The starting design is a 90-residue minibinder that lays its β-sheet against a J domain-containing protein from Clostridium. Its first strand pairs with a target strand, the rest of the sheet meets a target helix, and its second helix rests by the target's C-terminus.

Target: MKFYEFNNEDYAYYALIGAGTEEEAKEFYEDNVAYIEGSEKDKNPRELEREEAYNNINRYYKIPESMHEYNRDRFNKSIDSEETTLFALDRYLM

Starting design: SNLNFEFNFETYPSSGGGGGVKIHATVEEKNGKITITIATAAADSDDFEIVRELTIDADDLDDPSVVDSLDEDEREAVREVLERLRRWRR

Computed backbone of the complex, before any changes:
């Protein structure tokens, strides 16, 4: 599983998606987050390593330190399934 | 449709003001099941402890009785989280 960060500078809404390929991540983004339109089609999401993705999720949601061990366990289980997964979604959509 | 997601929410039972307890909610959907995990901390602490775990079928997301088994303080926080999730899934 690789990690793809769709930032607001390039895309309409923030998302962090775990997927097998960039194409899978973009498909998931369009199905569940927002259409990729216009000049956005020329952009690519940022590919992250596992630890950076986990750190970005914790930072984005402001996860308390006492929950980091529990949240890492759930994160690792989601990765082990190898299923495409939405790990973070724009606050504006929630 | 079924989604795989993991979200983390910060929700406080005392709207915006502080006081009481802090609530942290984690929501996961996998294989048509939604799992909600509730952790709490004292207002002056960052030491969260998990106090509740609730699993429902994703098809039951719109059922308002989903929160009936929860303590009153937890119920309000989880209701807010579920309302945000319902809006997103629509």

The backbones of binder Asn4 and Glu6 hydrogen-bond to target Leu86, while binder Phe7 and Trp88 cover a hydrophobic patch formed by target Leu86, Leu89 and Met94. All complexes here are computed models, and all binding outcomes are predictions rather than measurements. Each candidate is built on and compared with the working design, the best one so far.

The first candidate carries R84I and W88E, and its predicted verdict is impaired binding. In the binder's second helix, Trp88 covers the hydrophobic patch and hydrogen-bonds to the backbone of target Asn32, while Arg84 leans on target Met94. Both replacements only graze the patch. A charged glutamate is probably a poor cover for this nonpolar surface, though either substitution could contribute.

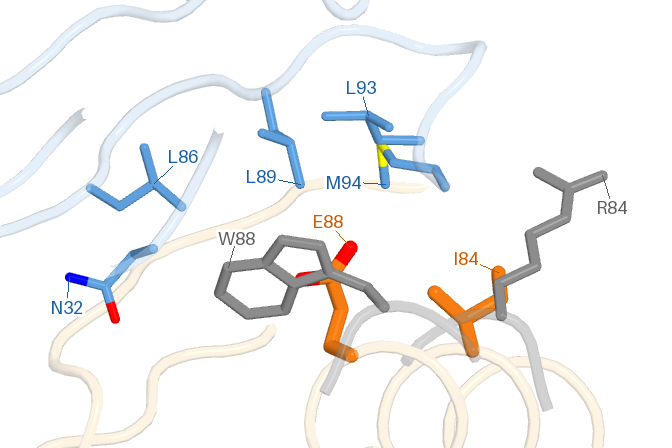
W88E and R84I beside target Asn32, Leu86, Leu89 and Met94, with old side chains gray, new ones orange and target residues blue. Throughout, dashed lines are the polar contacts of just the one model drawn; the text follows the consensus of the predictions, so the two can differ.

Once N8T and W88M are introduced, the design is expected to bind more weakly. In the binder's first strand, Thr8 gives up the contacts of Asn8 with target Tyr61 and Ile63. Binder Met88 still reaches target Leu89 and Met94, but misses Leu86 and the Asn32 hydrogen bond. Other contacts rearrange too, and the salt bridge from binder Glu28 to target Arg74 breaks.

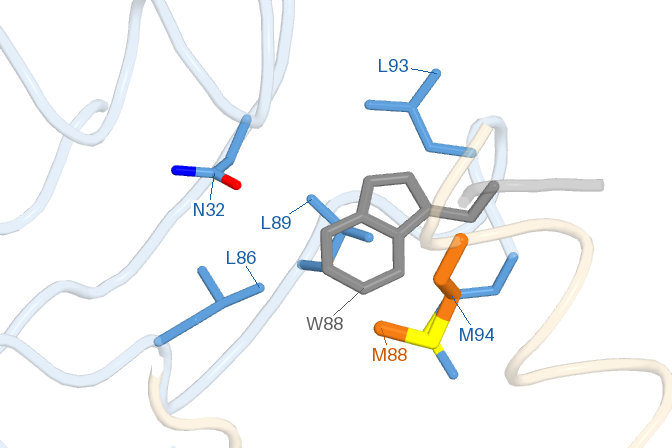
W88M with target Asn32, Leu86, Leu89 and Met94.

N8Y with T26Q makes predicted binding stronger. Binder Tyr8 keeps target Tyr61 and Ile63 and extends to Ile57 and Asn71. On the binder's second strand, Gln26 trades threonine's contact with target Arg74 for a hydrogen bond to target Asn71. The broader ring, the new polar bond or both may account for the gain. Both substitutions enter the working design.

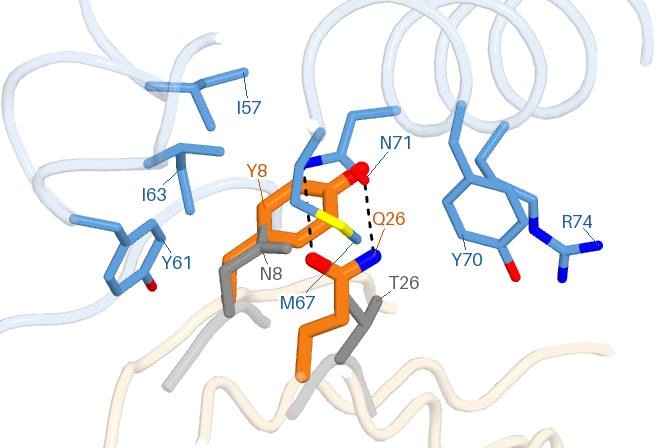
N8Y and T26Q among target Ile57, Tyr61, Ile63, Asn71 and Arg74.

For the S1Y and A39K candidate, the computed verdict is greatly impaired binding. Binder Tyr1 finds target Phe28, where serine had no stable partner. On the third strand, binder Ala39 touches only target Met67, whereas lysine adds target Tyr70 and a hydrogen bond to Asn71. However, the binder moves, and its Glu6 loses backbone pairing with target Leu86. The long lysine may not fit the original arrangement, or the tyrosine may draw the terminus away.

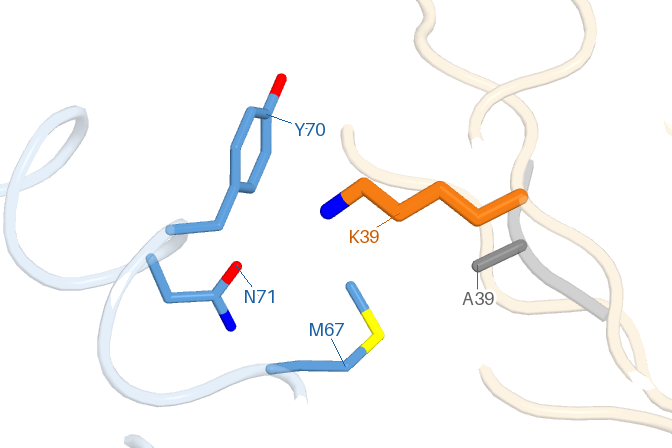
A39K with target Met67, Tyr70 and Asn71.

With Y8N and H24N in place, the design becomes a far weaker binder in the model. Binder Asn8 exchanges the ring's broad contacts for a hydrogen bond to the backbone of target Tyr61. On the second strand, binder Asn24 scarcely reaches target Pro64 and Met67, which histidine lay against. The binder shifts and its strand pairing changes, perhaps because two neighboring supports shrink together.

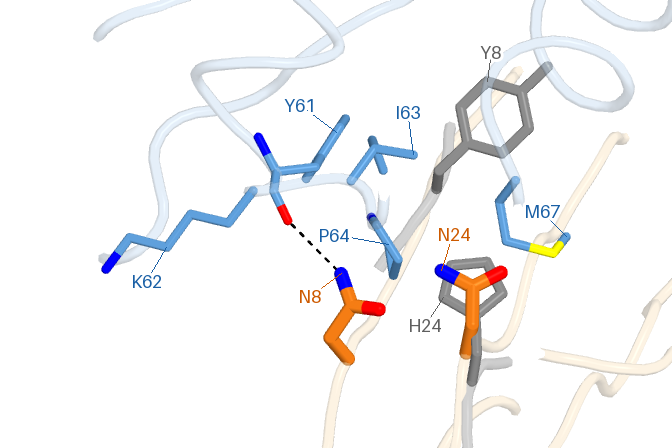
Y8N and H24N near target Tyr61, Ile63, Pro64 and Met67, with the old binder overlaid on the new pose.

E28D with A39L weakens predicted binding. On the second strand, binder Asp28 preserves the salt bridge to target Arg74. Binder Leu39, although larger than alanine, only skims target Met67 and Tyr70. The binder again slips, breaking the backbone bond between its Glu6 and target Leu86. Crowding at position 39 is a plausible cause, as is the shorter reach of aspartate.

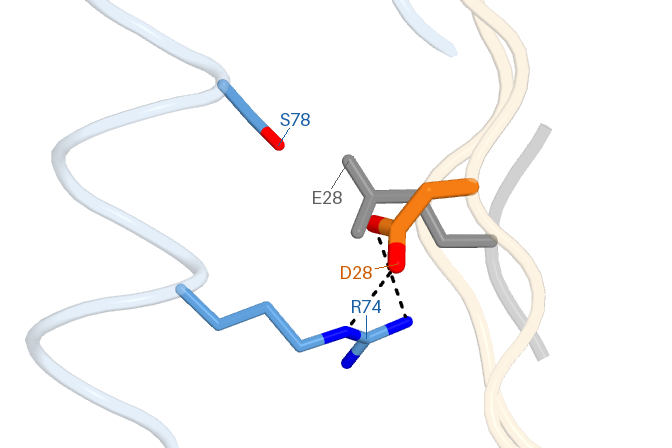
E28D with target Arg74 and Ser78.

The candidate with E6M and K30R has a predicted verdict of improved binding. Binder Met6 retains the strand pairing and the contact with target Phe87, and replaces a hydrogen bond to target Ser78 with packing against Arg74 and Phe75. A flexible nonpolar chain plausibly suits these aromatic neighbors better than a carboxylate. On the second strand, binder Arg30 lies against target Ser78, where lysine bonded to the backbone of target Lys77. Both substitutions are carried forward.

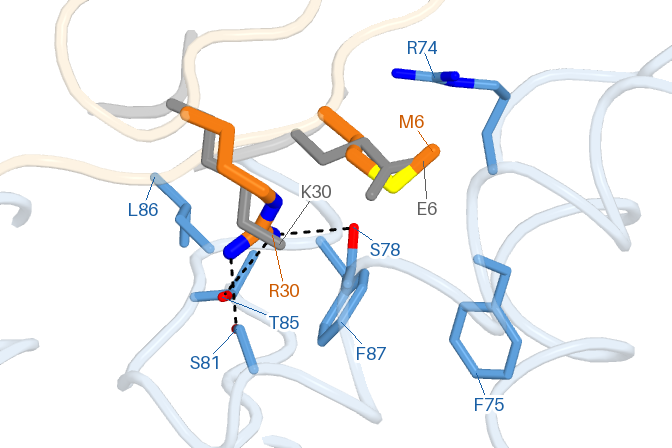
E6M and K30R with target Arg74, Phe75, Ser78 and Phe87.

Once Y8F and E53T are made, modelled binding is neither tighter nor weaker. Binder Phe8 meets target Ile57, Tyr61, Ile63 and Asn71 just as tyrosine does, suggesting that the hydroxyl adds little. On the fourth strand, binder Thr53 drops glutamate's hydrogen bond to target Tyr70 at no evident cost. The working design stays as it is.

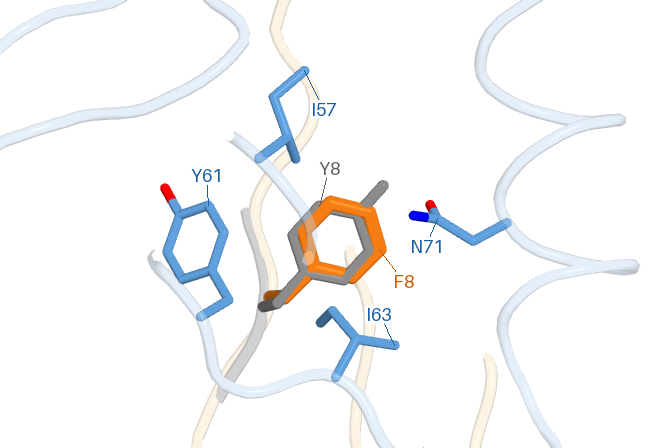
Y8F among target Ile57, Tyr61, Ile63 and Asn71.

D46K with R84M makes computed binding weaker. Binder loop residue 46 still hydrogen-bonds to target Ser66 through its backbone, and binder Met84 touches target Met94 as arginine did. Binder Arg30 even gains a salt bridge to target Glu83, so the contacts do not explain the decline.

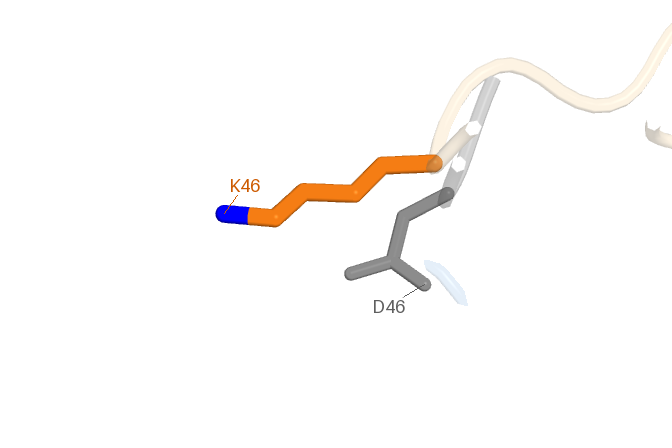
D46K, with no target residue near enough to draw.

For Y8N with Q26H, the predicted verdict is equivalent binding. Binder Asn8 keeps target Tyr61 and Ile63 but lets go of Ile57 and Asn71. Binder His26 maintains the hydrogen bond to target Asn71 and adds contact with Tyr70 and Arg74, while binder Arg87 engages target Met94. These gains may offset the lost ring, or the ring may matter little. Neither substitution is kept.

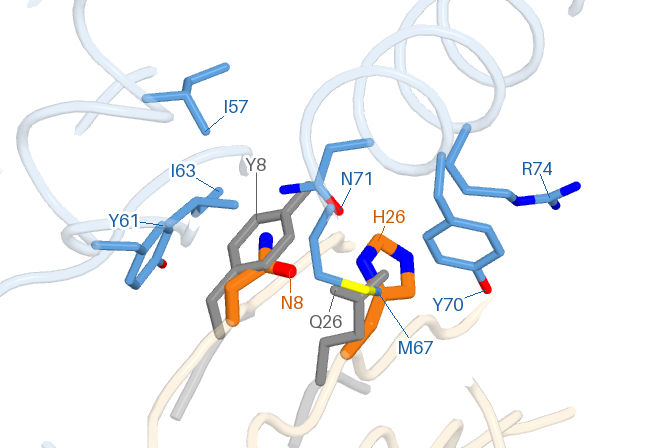
Y8N and Q26H with target Tyr61, Ile63, Tyr70, Asn71 and Arg74.

After F7L and A25L are introduced, the design is predicted to bind more tightly. On the first strand, binder Leu7 touches target Leu86 and Ala88, where phenylalanine touched Leu86, Leu89 and Met94. Binder Leu85 now reaches target Met94. Binder position 25, on the second strand, has no lasting target contact as either residue, so any effect there is probably on the binder's own packing. The pair may help sheet and helix settle around the patch, and both join the working design.

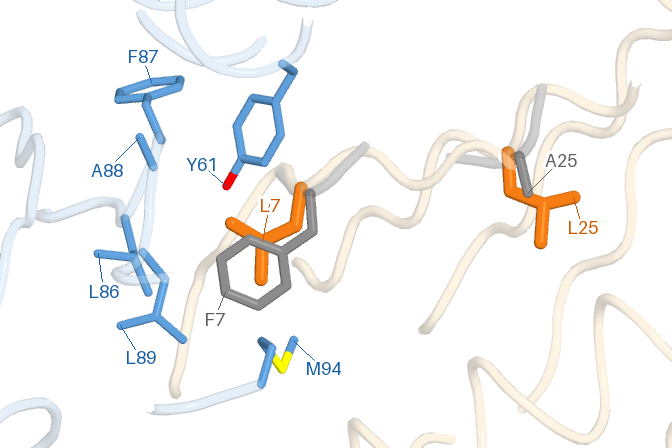
F7L and A25L with target Leu86, Ala88, Leu89 and Met94.

H24F with V67A leaves expected binding about the same. Binder Phe24 holds target Ile63 and Pro64 but loses histidine's contact with Met67, suggesting that either ring can serve here. Position 67, in the binder's first helix, makes no consistent target contact before or after. The pair is not adopted.

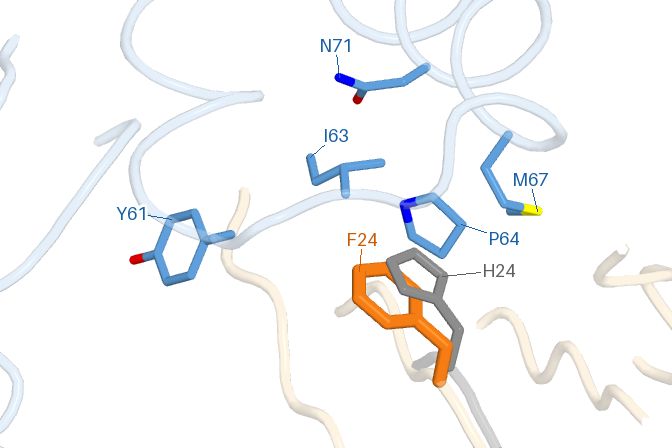
H24F beside target Ile63, Pro64 and Met67.

The A39S and D46N candidate is computed to be an equivalent binder. Binder Ser39 is nearly as small as alanine and still sits against target Met67. Binder Asn46 keeps the bond to target Ser66, which uses the binder's backbone and so need not depend on an acidic side chain. The working design is unchanged.

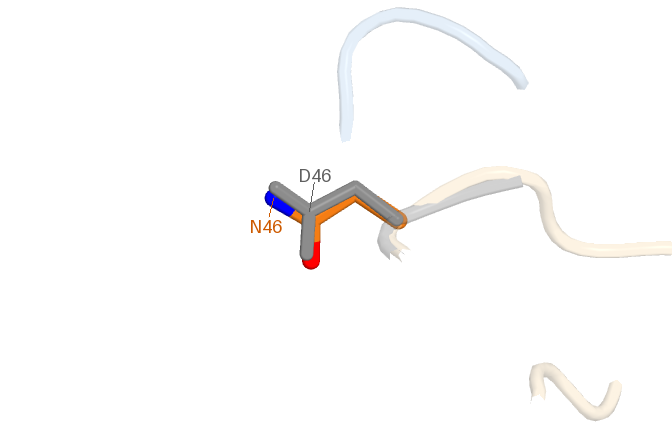
D46N, with no target residue within drawing range.

With S1N and R90Q introduced, predicted binding neither tightens nor weakens. These are the binder's two terminal residues, and neither engages the target steadily in its old or new form, which fits the neutral result. Neither substitution is retained.

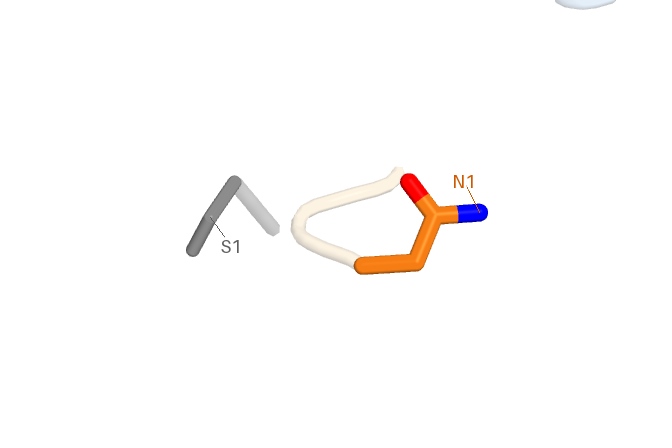
S1N, with the old binder overlaid on the new pose and no target residue close enough to show.

M6F with I50F makes modelled binding weaker. Binder Phe6 keeps methionine's partners and adds target Ser78. On the fourth strand, binder Ile50 rests on target Met67 and Tyr70, whereas Phe50 merely brushes Tyr70. The hydrogen bond from binder Thr37 to that tyrosine also goes, as does the contact of binder Leu7 with target Leu86. A poor fit at position 50 seems likely, though a rigid ring at position 6 could also disturb its neighbors.

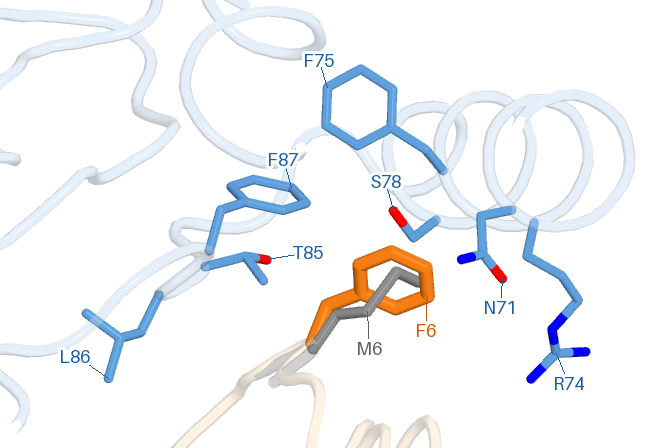
M6F with target Arg74, Phe75, Ser78 and Phe87.

For D47L with W88F, the verdict is equivalent predicted binding. Binder loop residue 47 stays at the fringe of target Ser66 either way. Binder Phe88 cannot hydrogen-bond to target Asn32 but still covers Leu86, Leu89 and Met94, implying that aromatic coverage matters more than that bond. The pair is not carried forward.

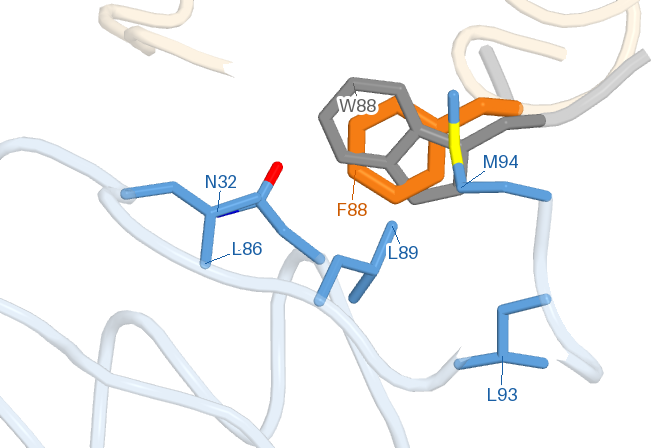
W88F with target Asn32, Leu86, Leu89 and Met94.

Once M6I and Y8N are in place, the design is expected to bind about as well as before. Binder Ile6 keeps the strand pairing and target Arg74, but loses target Phe75 and Phe87. Binder Asn8 retains only target Tyr61 and Ile63. The contacts do not explain why this smaller footprint costs so little, and the result argues against either original side chain being essential. The working design stands.

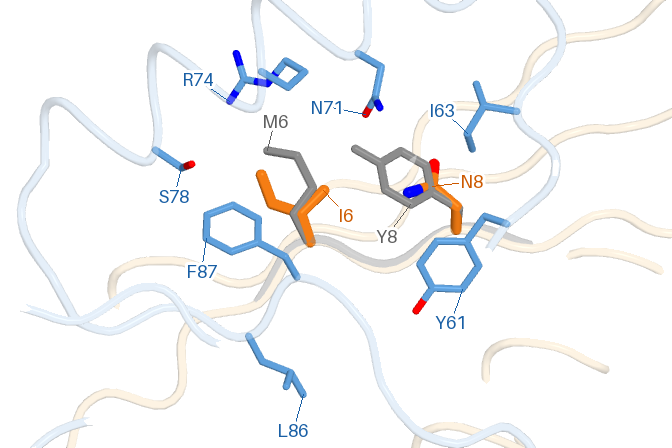
M6I and Y8N with target Tyr61, Ile63, Arg74 and Phe87.

I50T with R84Y makes predicted binding far weaker. Binder Thr50, smaller and more polar than isoleucine, leaves target Met67 and hardly meets Tyr70. Binder Tyr84 spreads from target Met94 onto Leu89 and Leu93, yet binder Leu7 loses target Leu86 and binder Arg30 loses target Ser78 and Thr85. Lost hydrophobic contact at position 50 may be responsible, as may the added bulk at position 84.

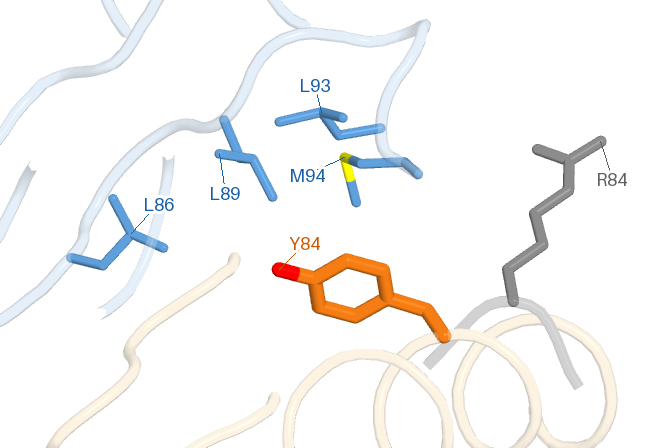
R84Y with target Leu86, Leu89, Leu93 and Met94.

The best design overall carries E6M, F7L, N8Y, A25L, T26Q and K30R. It is predicted to bind far better than the starting design, and its interface is modelled with confidence.

Final design: SNLNFMLYFETYPSSGGGGGVKIHLQVEERNGKITITIATAAADSDDFEIVRELTIDADDLDDPSVVDSLDEDEREAVREVLERLRRWRR

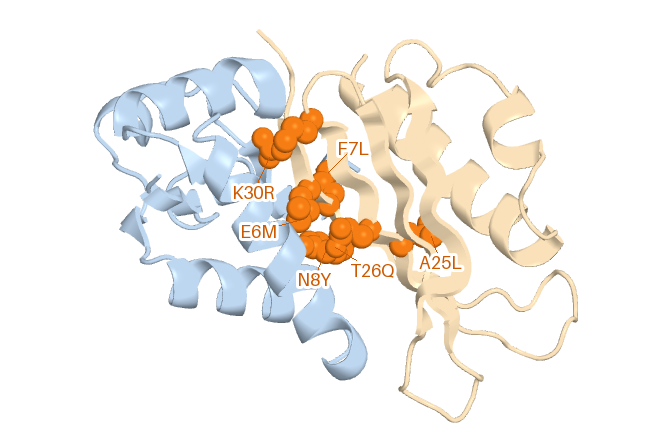
The whole final complex, with the target pale blue, the binder pale orange and side chains that differ from the start as orange spheres.

The predictions favor a binder whose first strand stays paired with target Leu86 through positions 4 and 6. Methionine or isoleucine serves at binder position 6, beside target Arg74, and the best design has leucines at 7 and 25. The target's Leu86, Leu89 and Met94 patch appears to want an aromatic residue at binder position 88, either tryptophan or phenylalanine.

Along the target's Met67 and Tyr70 helix, the favored binder has a small residue at 39 and isoleucine at 50. It also has a ring at 24 against target Pro64, glutamine or histidine at 26 near target Asn71, and glutamate at 28 facing target Arg74. An aromatic residue at binder position 8 gives the broadest contact around target Tyr61, though asparagine is tolerated in some combinations.

Because substitutions come in pairs, these single-position preferences are inferences. On that basis, the predictions disfavor long side chains at binder position 39, threonine or phenylalanine at 50, glutamate or methionine at 88, and removing the rings at 8 and 24 together. Every candidate that replaces binder Arg84 also fares worse, as does every one that shifts the binder's position, whatever new contacts it picks up.